Student: The target is the bacillithiol system redox-active protein YtxJ: MMKQMPNTLRPLRSITAFEKAIAESNEKVVLIFKHSNSCDLSAMALDEVTQHVEQASSLTIYYLITVQSERKVSNEVSERLCIPHATPQIILVRNGKALWSASHLQITRETLREAEATHTQTATVPNT

The starting minibinder is: SSMVAEIMKLIVKIIKAMESGNYELARELLKQLKRLLEQFSRDAGDNDRKRRFAERVSKVIDALDENLDRGERNDPEKLEEVIIKDFGEDD

Co-folded model of the target and the binder:
């Protein structure tokens, strides 16, 4: 019987928390999801991301920004990572840089799995 | 998990079927979308936001019906642009 805490989509509520997420991206893949409470596409994307996180391995750290509540953090993410703002939007971060992002209709469990496989494999199996 | 999410997923599936030339699948999914919208509309009652969502979906259904009836002028990229515009970010 395995009773493992599921992976969680962690709220990202401050600039300090974002700095920590950037630092974490030196060790693990970090995914930052921008959600809007007033956006129908964002409701669809949230469902897809939530299902993905429930099934994902522990190799990725998942963050949620709800734009209506965390506008300053959302703006800082766009500025720091040089990714124009959109909702829904998900951004894959490694070593402090955005390596992949998707928005709107491109946010699916399939594209999330592919992006993680691509950028986790690159990081975990370097040349030896 | 929400009915809004399920409706939006079904719209995307229809567009993807049209992109792959699978128009019979697209028509079957469109029938499912019509039924799901009817259920959503019954559950919406007097909720303004839900009613406006249902109206936008109904417009998408009309556009999909027209494109599938003609059998030829399906530009999936334009359909995706309409979805992003009508259902996208408004924050």

Tutor: All structures and effects of edits discussed here come from computational predictions, not measurements.

Student: Is the binder's I84Y variant worth synthesizing if my goal is tighter binding?

Tutor: No, it is predicted to bind far worse. I84, in the binder's fourth helix, rests against target L41 and H104. With tyrosine there, no reliable complex emerges, perhaps because the larger, polar-tipped ring fits poorly. The starting design remains our template, the best design so far.

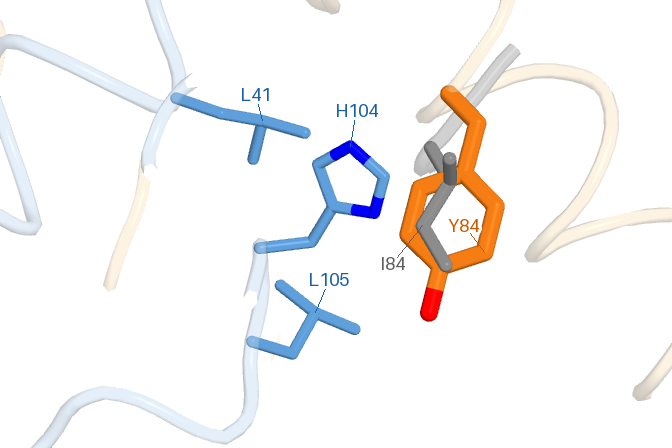
The I84Y edit near target L41, H104 and L105, with the old side chain gray, the new one orange and target residues blue. These views use one predicted model apiece and draw its polar contacts as dashes; the text follows the consensus of the predictions, so the two can differ.

Student: Sort V4R with E89K into one of three bins: stronger binder, weaker binder, or no change.

Tutor: No change is predicted, so the template stays. In helix 1, V4 only grazes target D40 and A43. R4 forms a salt bridge with D40, but binder R49 loses its own, so one bridge may simply replace another. Position 89, in the binder's tail loop, makes only glancing contact either way.

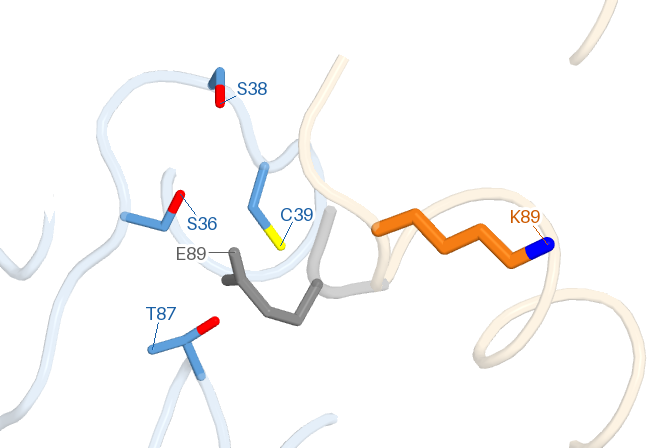
The E89K edit beside target S36, S38, C39 and T87.

Student: Does R56L with F87M raise, lower or preserve binding?

Tutor: It lowers predicted binding sharply. In the template, R56 of helix 3 pairs with the charge of target D40, while F87 of helix 4 lies against target D40 and L41 and hydrogen-bonds to them, backbone to backbone. The variant has no dependable placement, and either edit could be responsible.

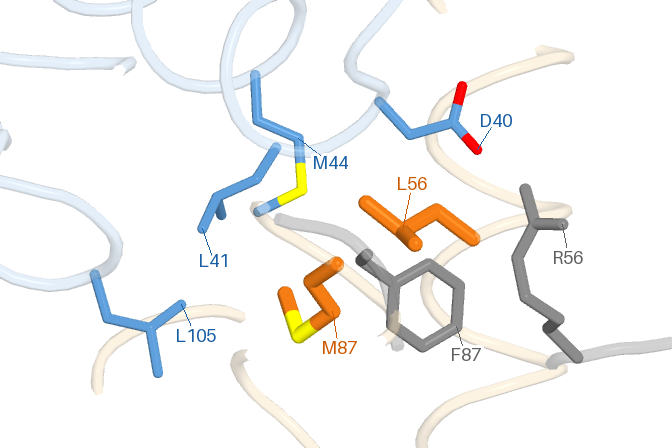
The F87M and R56L edits with target D40, L41, M44 and L105.

Student: Assume R49G and E89W are introduced. Is binding predicted to drop?

Tutor: Yes, it is predicted to drop, and the binder's position becomes uncertain. R49, in helix 3, bridges to target D40, touches S38 and hydrogen-bonds to the backbone of N37. Glycine removes that side chain and may loosen the helix, though the bulky tryptophan in the tail could also contribute.

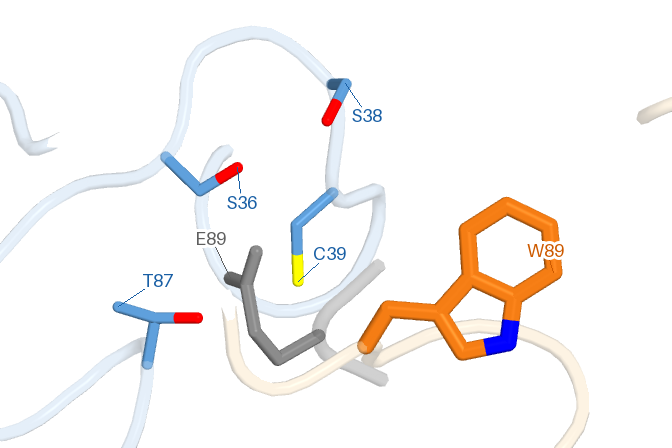
The E89W edit beside target S36, S38, C39 and T87.

Student: Is the F87Q variant likely to gain or lose affinity?

Tutor: It is expected to lose a great deal, with no convincing bound arrangement. This isolates binder position 87. Glutamine has the same backbone groups for bonding to target D40 and L41, so I infer that the phenylalanine ring matters, perhaps by holding that backbone in place.

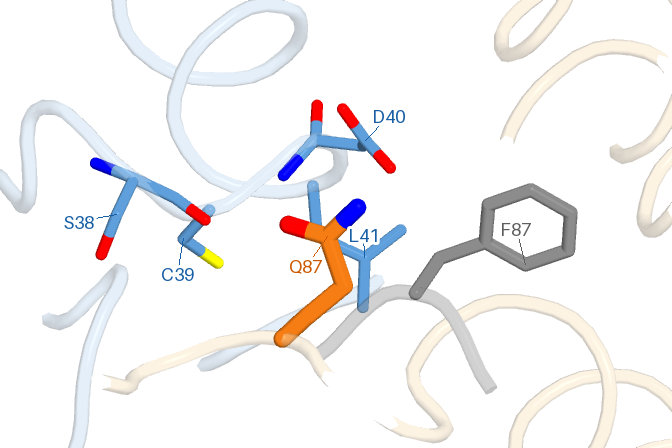
The F87Q variant laid onto the template's pose, with target S38, C39, D40 and L41.

Student: What happens to affinity when K16F is introduced?

Tutor: Predicted affinity rises, and this variant becomes the template. K16, in helix 1, has no lasting target contact, whereas F16 reaches target L105 and Q106. Binder V12 also gains contact with L105, and binder I83 with target L41. The added nonpolar packing apparently outweighs losing R49's bridge to target D40 and D91's contact with target V67.

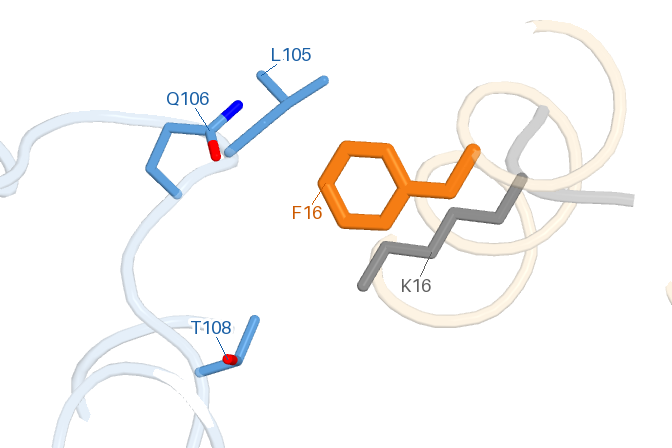
The K16F edit with target L105, Q106 and T108.

Student: Would R49K with F87S be worth making for tighter binding?

Tutor: No, it is predicted to bind much worse and cannot be placed reliably. Binder R49 now only brushes target S38, and lysine keeps its charge. Given F87Q, I suspect the loss of the ring that meets target D40, although this pair doesn't separate the edits.

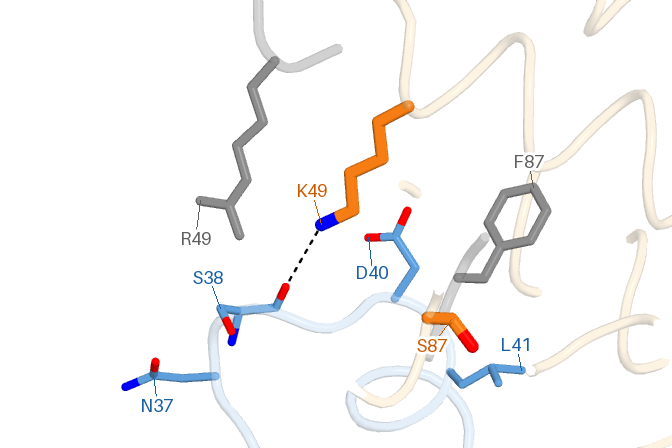
The F87S and R49K edits with target N37, S38, D40 and L41.

Student: Which bin does A5V with V12T belong in: stronger, weaker or unchanged?

Tutor: Stronger, by prediction, and both helix 1 edits join the template. A5 touches target D47, while the larger V5 also reaches A43 and M44. T12 keeps target L105 but leaves M44. Binder E80 gains a hydrogen bond to target Q106, and binder E89 gains one to target S38 while giving up some contact with T87. Binder S1 slips off D47. Valine may fill space better, but neither edit is tested alone.

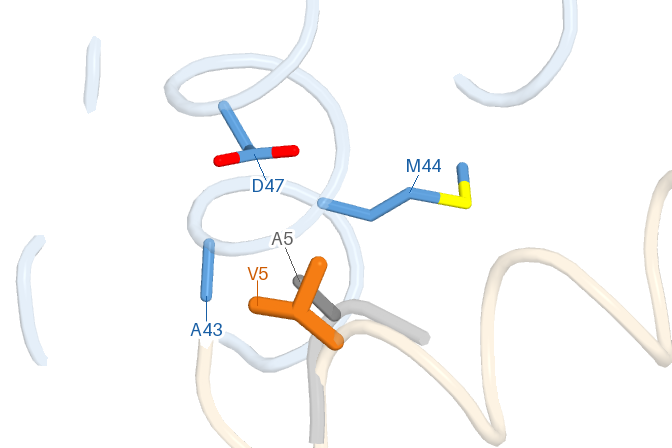
The A5V edit with target A43, M44 and D47.

Student: Indicate whether D75A with P76A raises, lowers or preserves binding.

Tutor: It raises predicted binding, so both edits carry forward. Neither binder position touches the target steadily, before or after, so contacts don't explain the gain. Alanine favors helices and might stabilize helix 4, but that is conjecture.

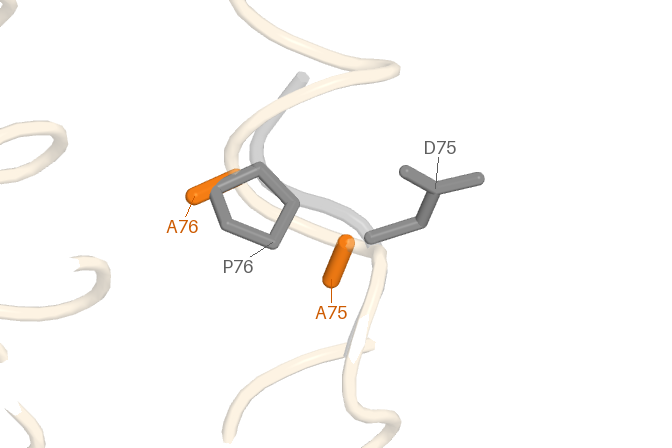
The D75A and P76A edits, with no target residue close enough to draw.

Student: Suppose M8L and N67A go in. Is binding predicted to drop?

Tutor: No, it is predicted to stay level, and the template is unchanged. M8, in helix 1, sits against target D40, L41 and M44. L8 keeps D40 and M44, while binder F87 stops packing against D40. Binder position 67, in helix 3, has no steady target contact either way.

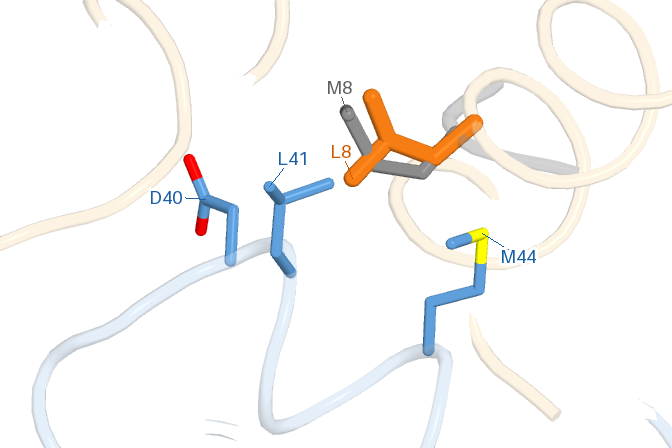
The M8L edit of the M8L and N67A variant, with target D40, L41 and M44.

Student: Is M8L alone likely to gain or lose affinity?

Tutor: Likely neither; modelled affinity holds. Leucine covers target D40, L41 and M44 as methionine does, suggesting that either hydrophobic side chain suits this patch. Binder R56 loses its bridge to D40 without evident cost. The template keeps M8.

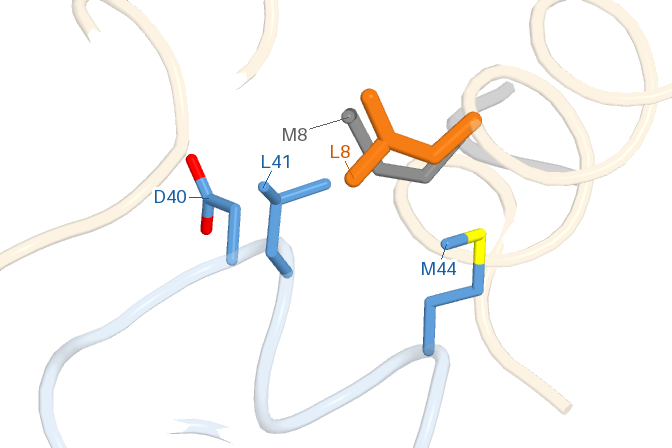
The M8L edit alone, with target D40, L41 and M44.

Student: What happens to affinity when M8L is combined with R52S?

Tutor: Computed affinity holds steady, and neither edit is kept. Leucine again meets target D40, L41 and M44. Position 52, in binder helix 3, has no persistent target contact as arginine or serine, which may explain its tolerance.

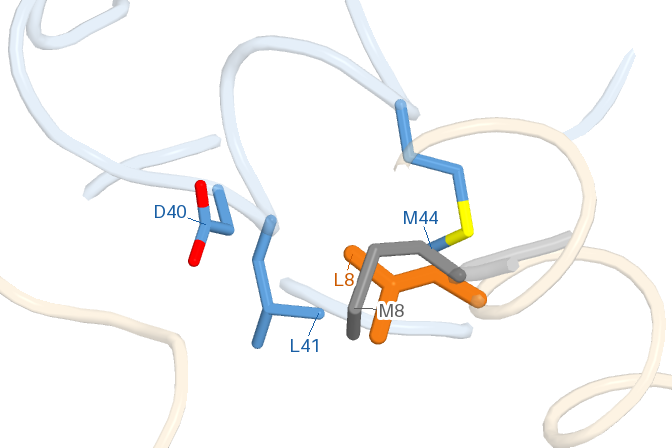
The M8L edit of the M8L and R52S variant, with target D40, L41 and M44.

Student: Is I83V worth synthesizing for tighter binding?

Tutor: Probably not; predicted binding looks unchanged, so I83 stays. From helix 4, it touches target L41 and L105. The shorter valine keeps only L41, suggesting that this position's reach to L105 is dispensable.

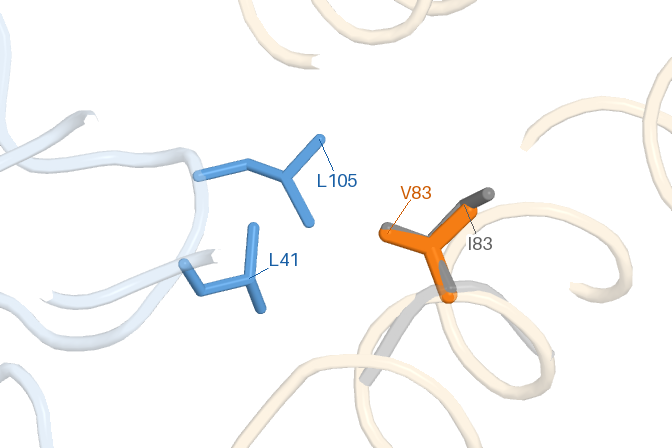
The I83V edit with target L41 and L105.

Student: How would you sort R56E with D90A: stronger, weaker or no change?

Tutor: Much weaker in the prediction, with no trustworthy pose. R56E turns a positive partner of target D40 into a like charge, while D90, in the tail, only skims target A86 and T87. Since M8L loses the R56 bridge harmlessly, repulsion is a likelier cause than the missing bridge, but D90A may share the blame.

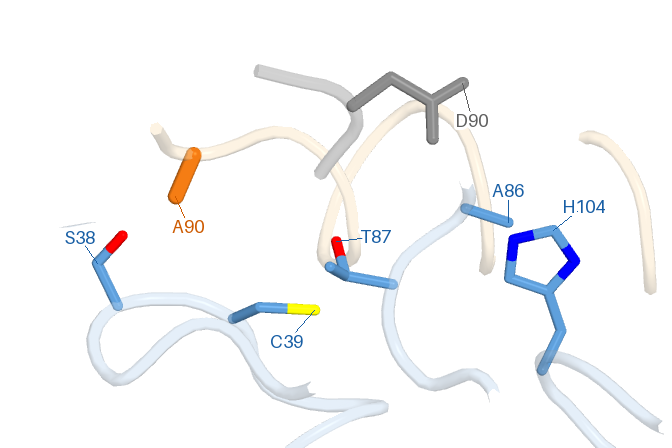
The D90A edit, with the variant laid onto the template's pose, near target S38, C39, A86, T87 and H104.

Student: Does K9R with F87H raise, lower or preserve binding?

Tutor: It greatly lowers expected binding, leaving no well-defined complex. K9, in helix 1, lies along target M44 and forms salt bridges with D47 and E48, close to the target's positive R109. Arginine keeps the charge but changes the shape. Histidine is smaller and more polar than phenylalanine, so the result fits the earlier F87 variants without clearing K9R.

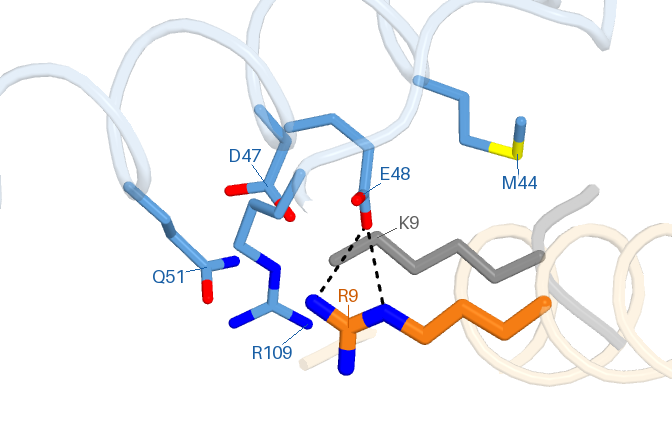
The K9R edit with target M44, D47, E48, Q51 and R109.

Student: Assume the binder carries A44H. Is binding predicted to drop?

Tutor: No, it is predicted to stay level, and the edit isn't adopted. This helix 2 position makes no steady target contact with either side chain, so there is presumably little to gain or disturb.

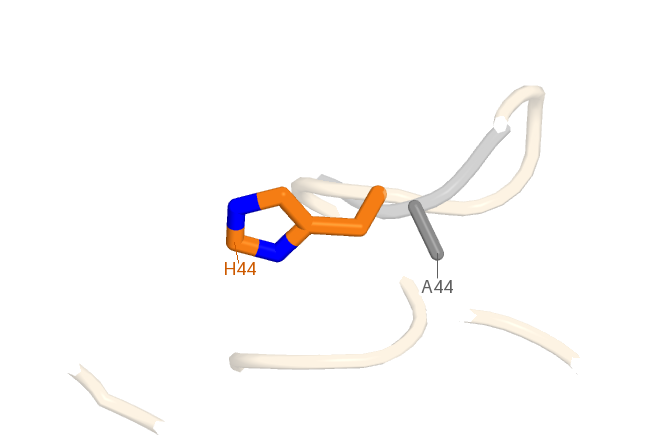
The binder's A44H edit, with no target residue close enough to draw.

Student: Assess whether G88V with D90T is likely to gain or lose affinity.

Tutor: It is predicted to lose heavily. In the tail, V88 presses against target C39 and L41, which G88 hardly reaches, and position 90 shifts its faint contact from target A86 and T87 to S38. However, binder I83, F87 and D91 lose their packing against target L41, D40 and V67, respectively. The tail may need glycine's flexibility, though the edits aren't separated.

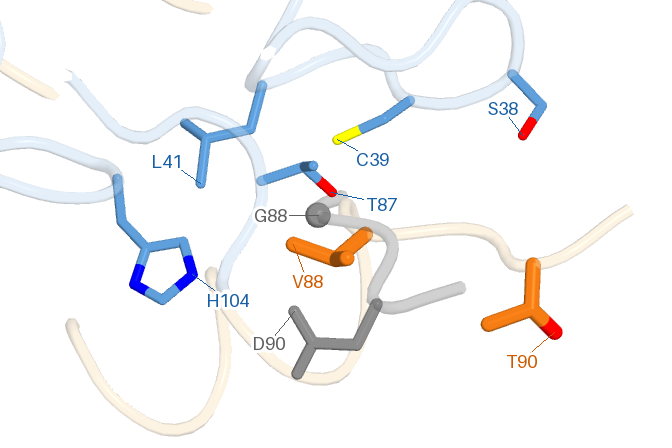
The D90T and G88V edits, with the old binder laid onto the new pose, near target S38, C39, L41, T87 and H104.

Student: What happens to affinity when K9F and E89H are introduced?

Tutor: Predicted affinity falls steeply. F9 still touches target M44 but forfeits the bridges to D47 and E48. H89 keeps a backbone hydrogen bond to target T87, but trades the bond to S38 for contact with C39, and binder D91 leaves target V67. Losing a positive charge beside that acidic patch is a plausible cause, though E89H could matter too.

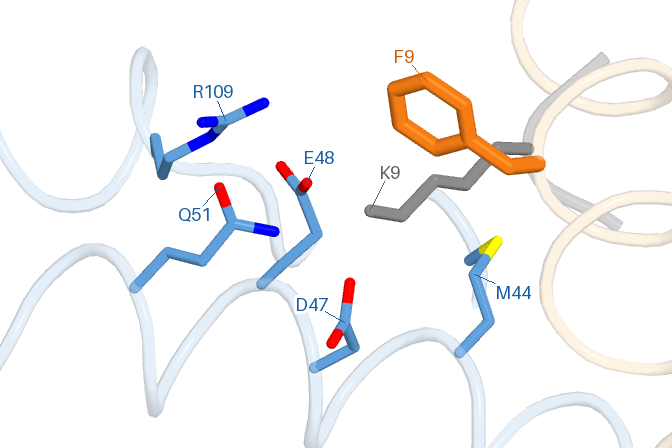
The K9F edit with target M44, D47, E48, Q51 and R109.

Student: Which design comes out best overall?

Tutor: The template carrying A5V, V12T, K16F, D75A and P76A, which is predicted to bind far better than the start, with a confidently modelled interface: SSMVVEIMKLITKIIFAMESGNYELARELLKQLKRLLEQFSRDAGDNDRKRRFAERVSKVIDALDENLDRGERNAAEKLEEVIIKDFGEDD

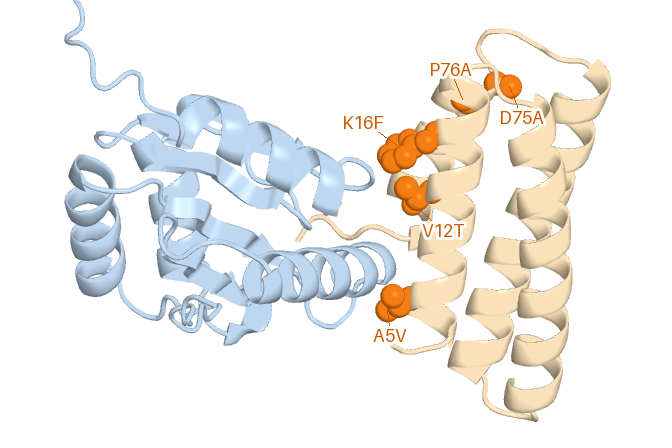
The final complex, with the target pale blue, the binder pale orange and side chains that differ from the start as orange spheres.

Student: So what does this target want from a binder?

Tutor: The predictions favor nonpolar packing over target L41, M44 and L105, flanked by complementary charges. In helix 1, that means methionine or leucine at 8 and phenylalanine at 16, with valine at 5 and threonine at 12 favored as a pair. In helix 4, they favor isoleucine or valine at 83, isoleucine at 84 against target H104, and phenylalanine at 87, whose backbone bonds to target D40 and L41. Paired alanines at 75 and 76 help without direct contact.

Around that core, binder K9 faces target D47 and E48, binder R56 faces target D40, and binder D91 pairs with target R71. Binder E80 and E89 hydrogen-bond to target Q106 and S38, respectively. No variant tests these polar residues individually.

The predictions argue most directly against tyrosine at 84 and against giving up phenylalanine at 87. Less certainly, because the edits come in pairs, they discourage removing the positive charge at 9, reversing it at 56, putting glycine at 49, or replacing the glycine at 88 with a branched side chain.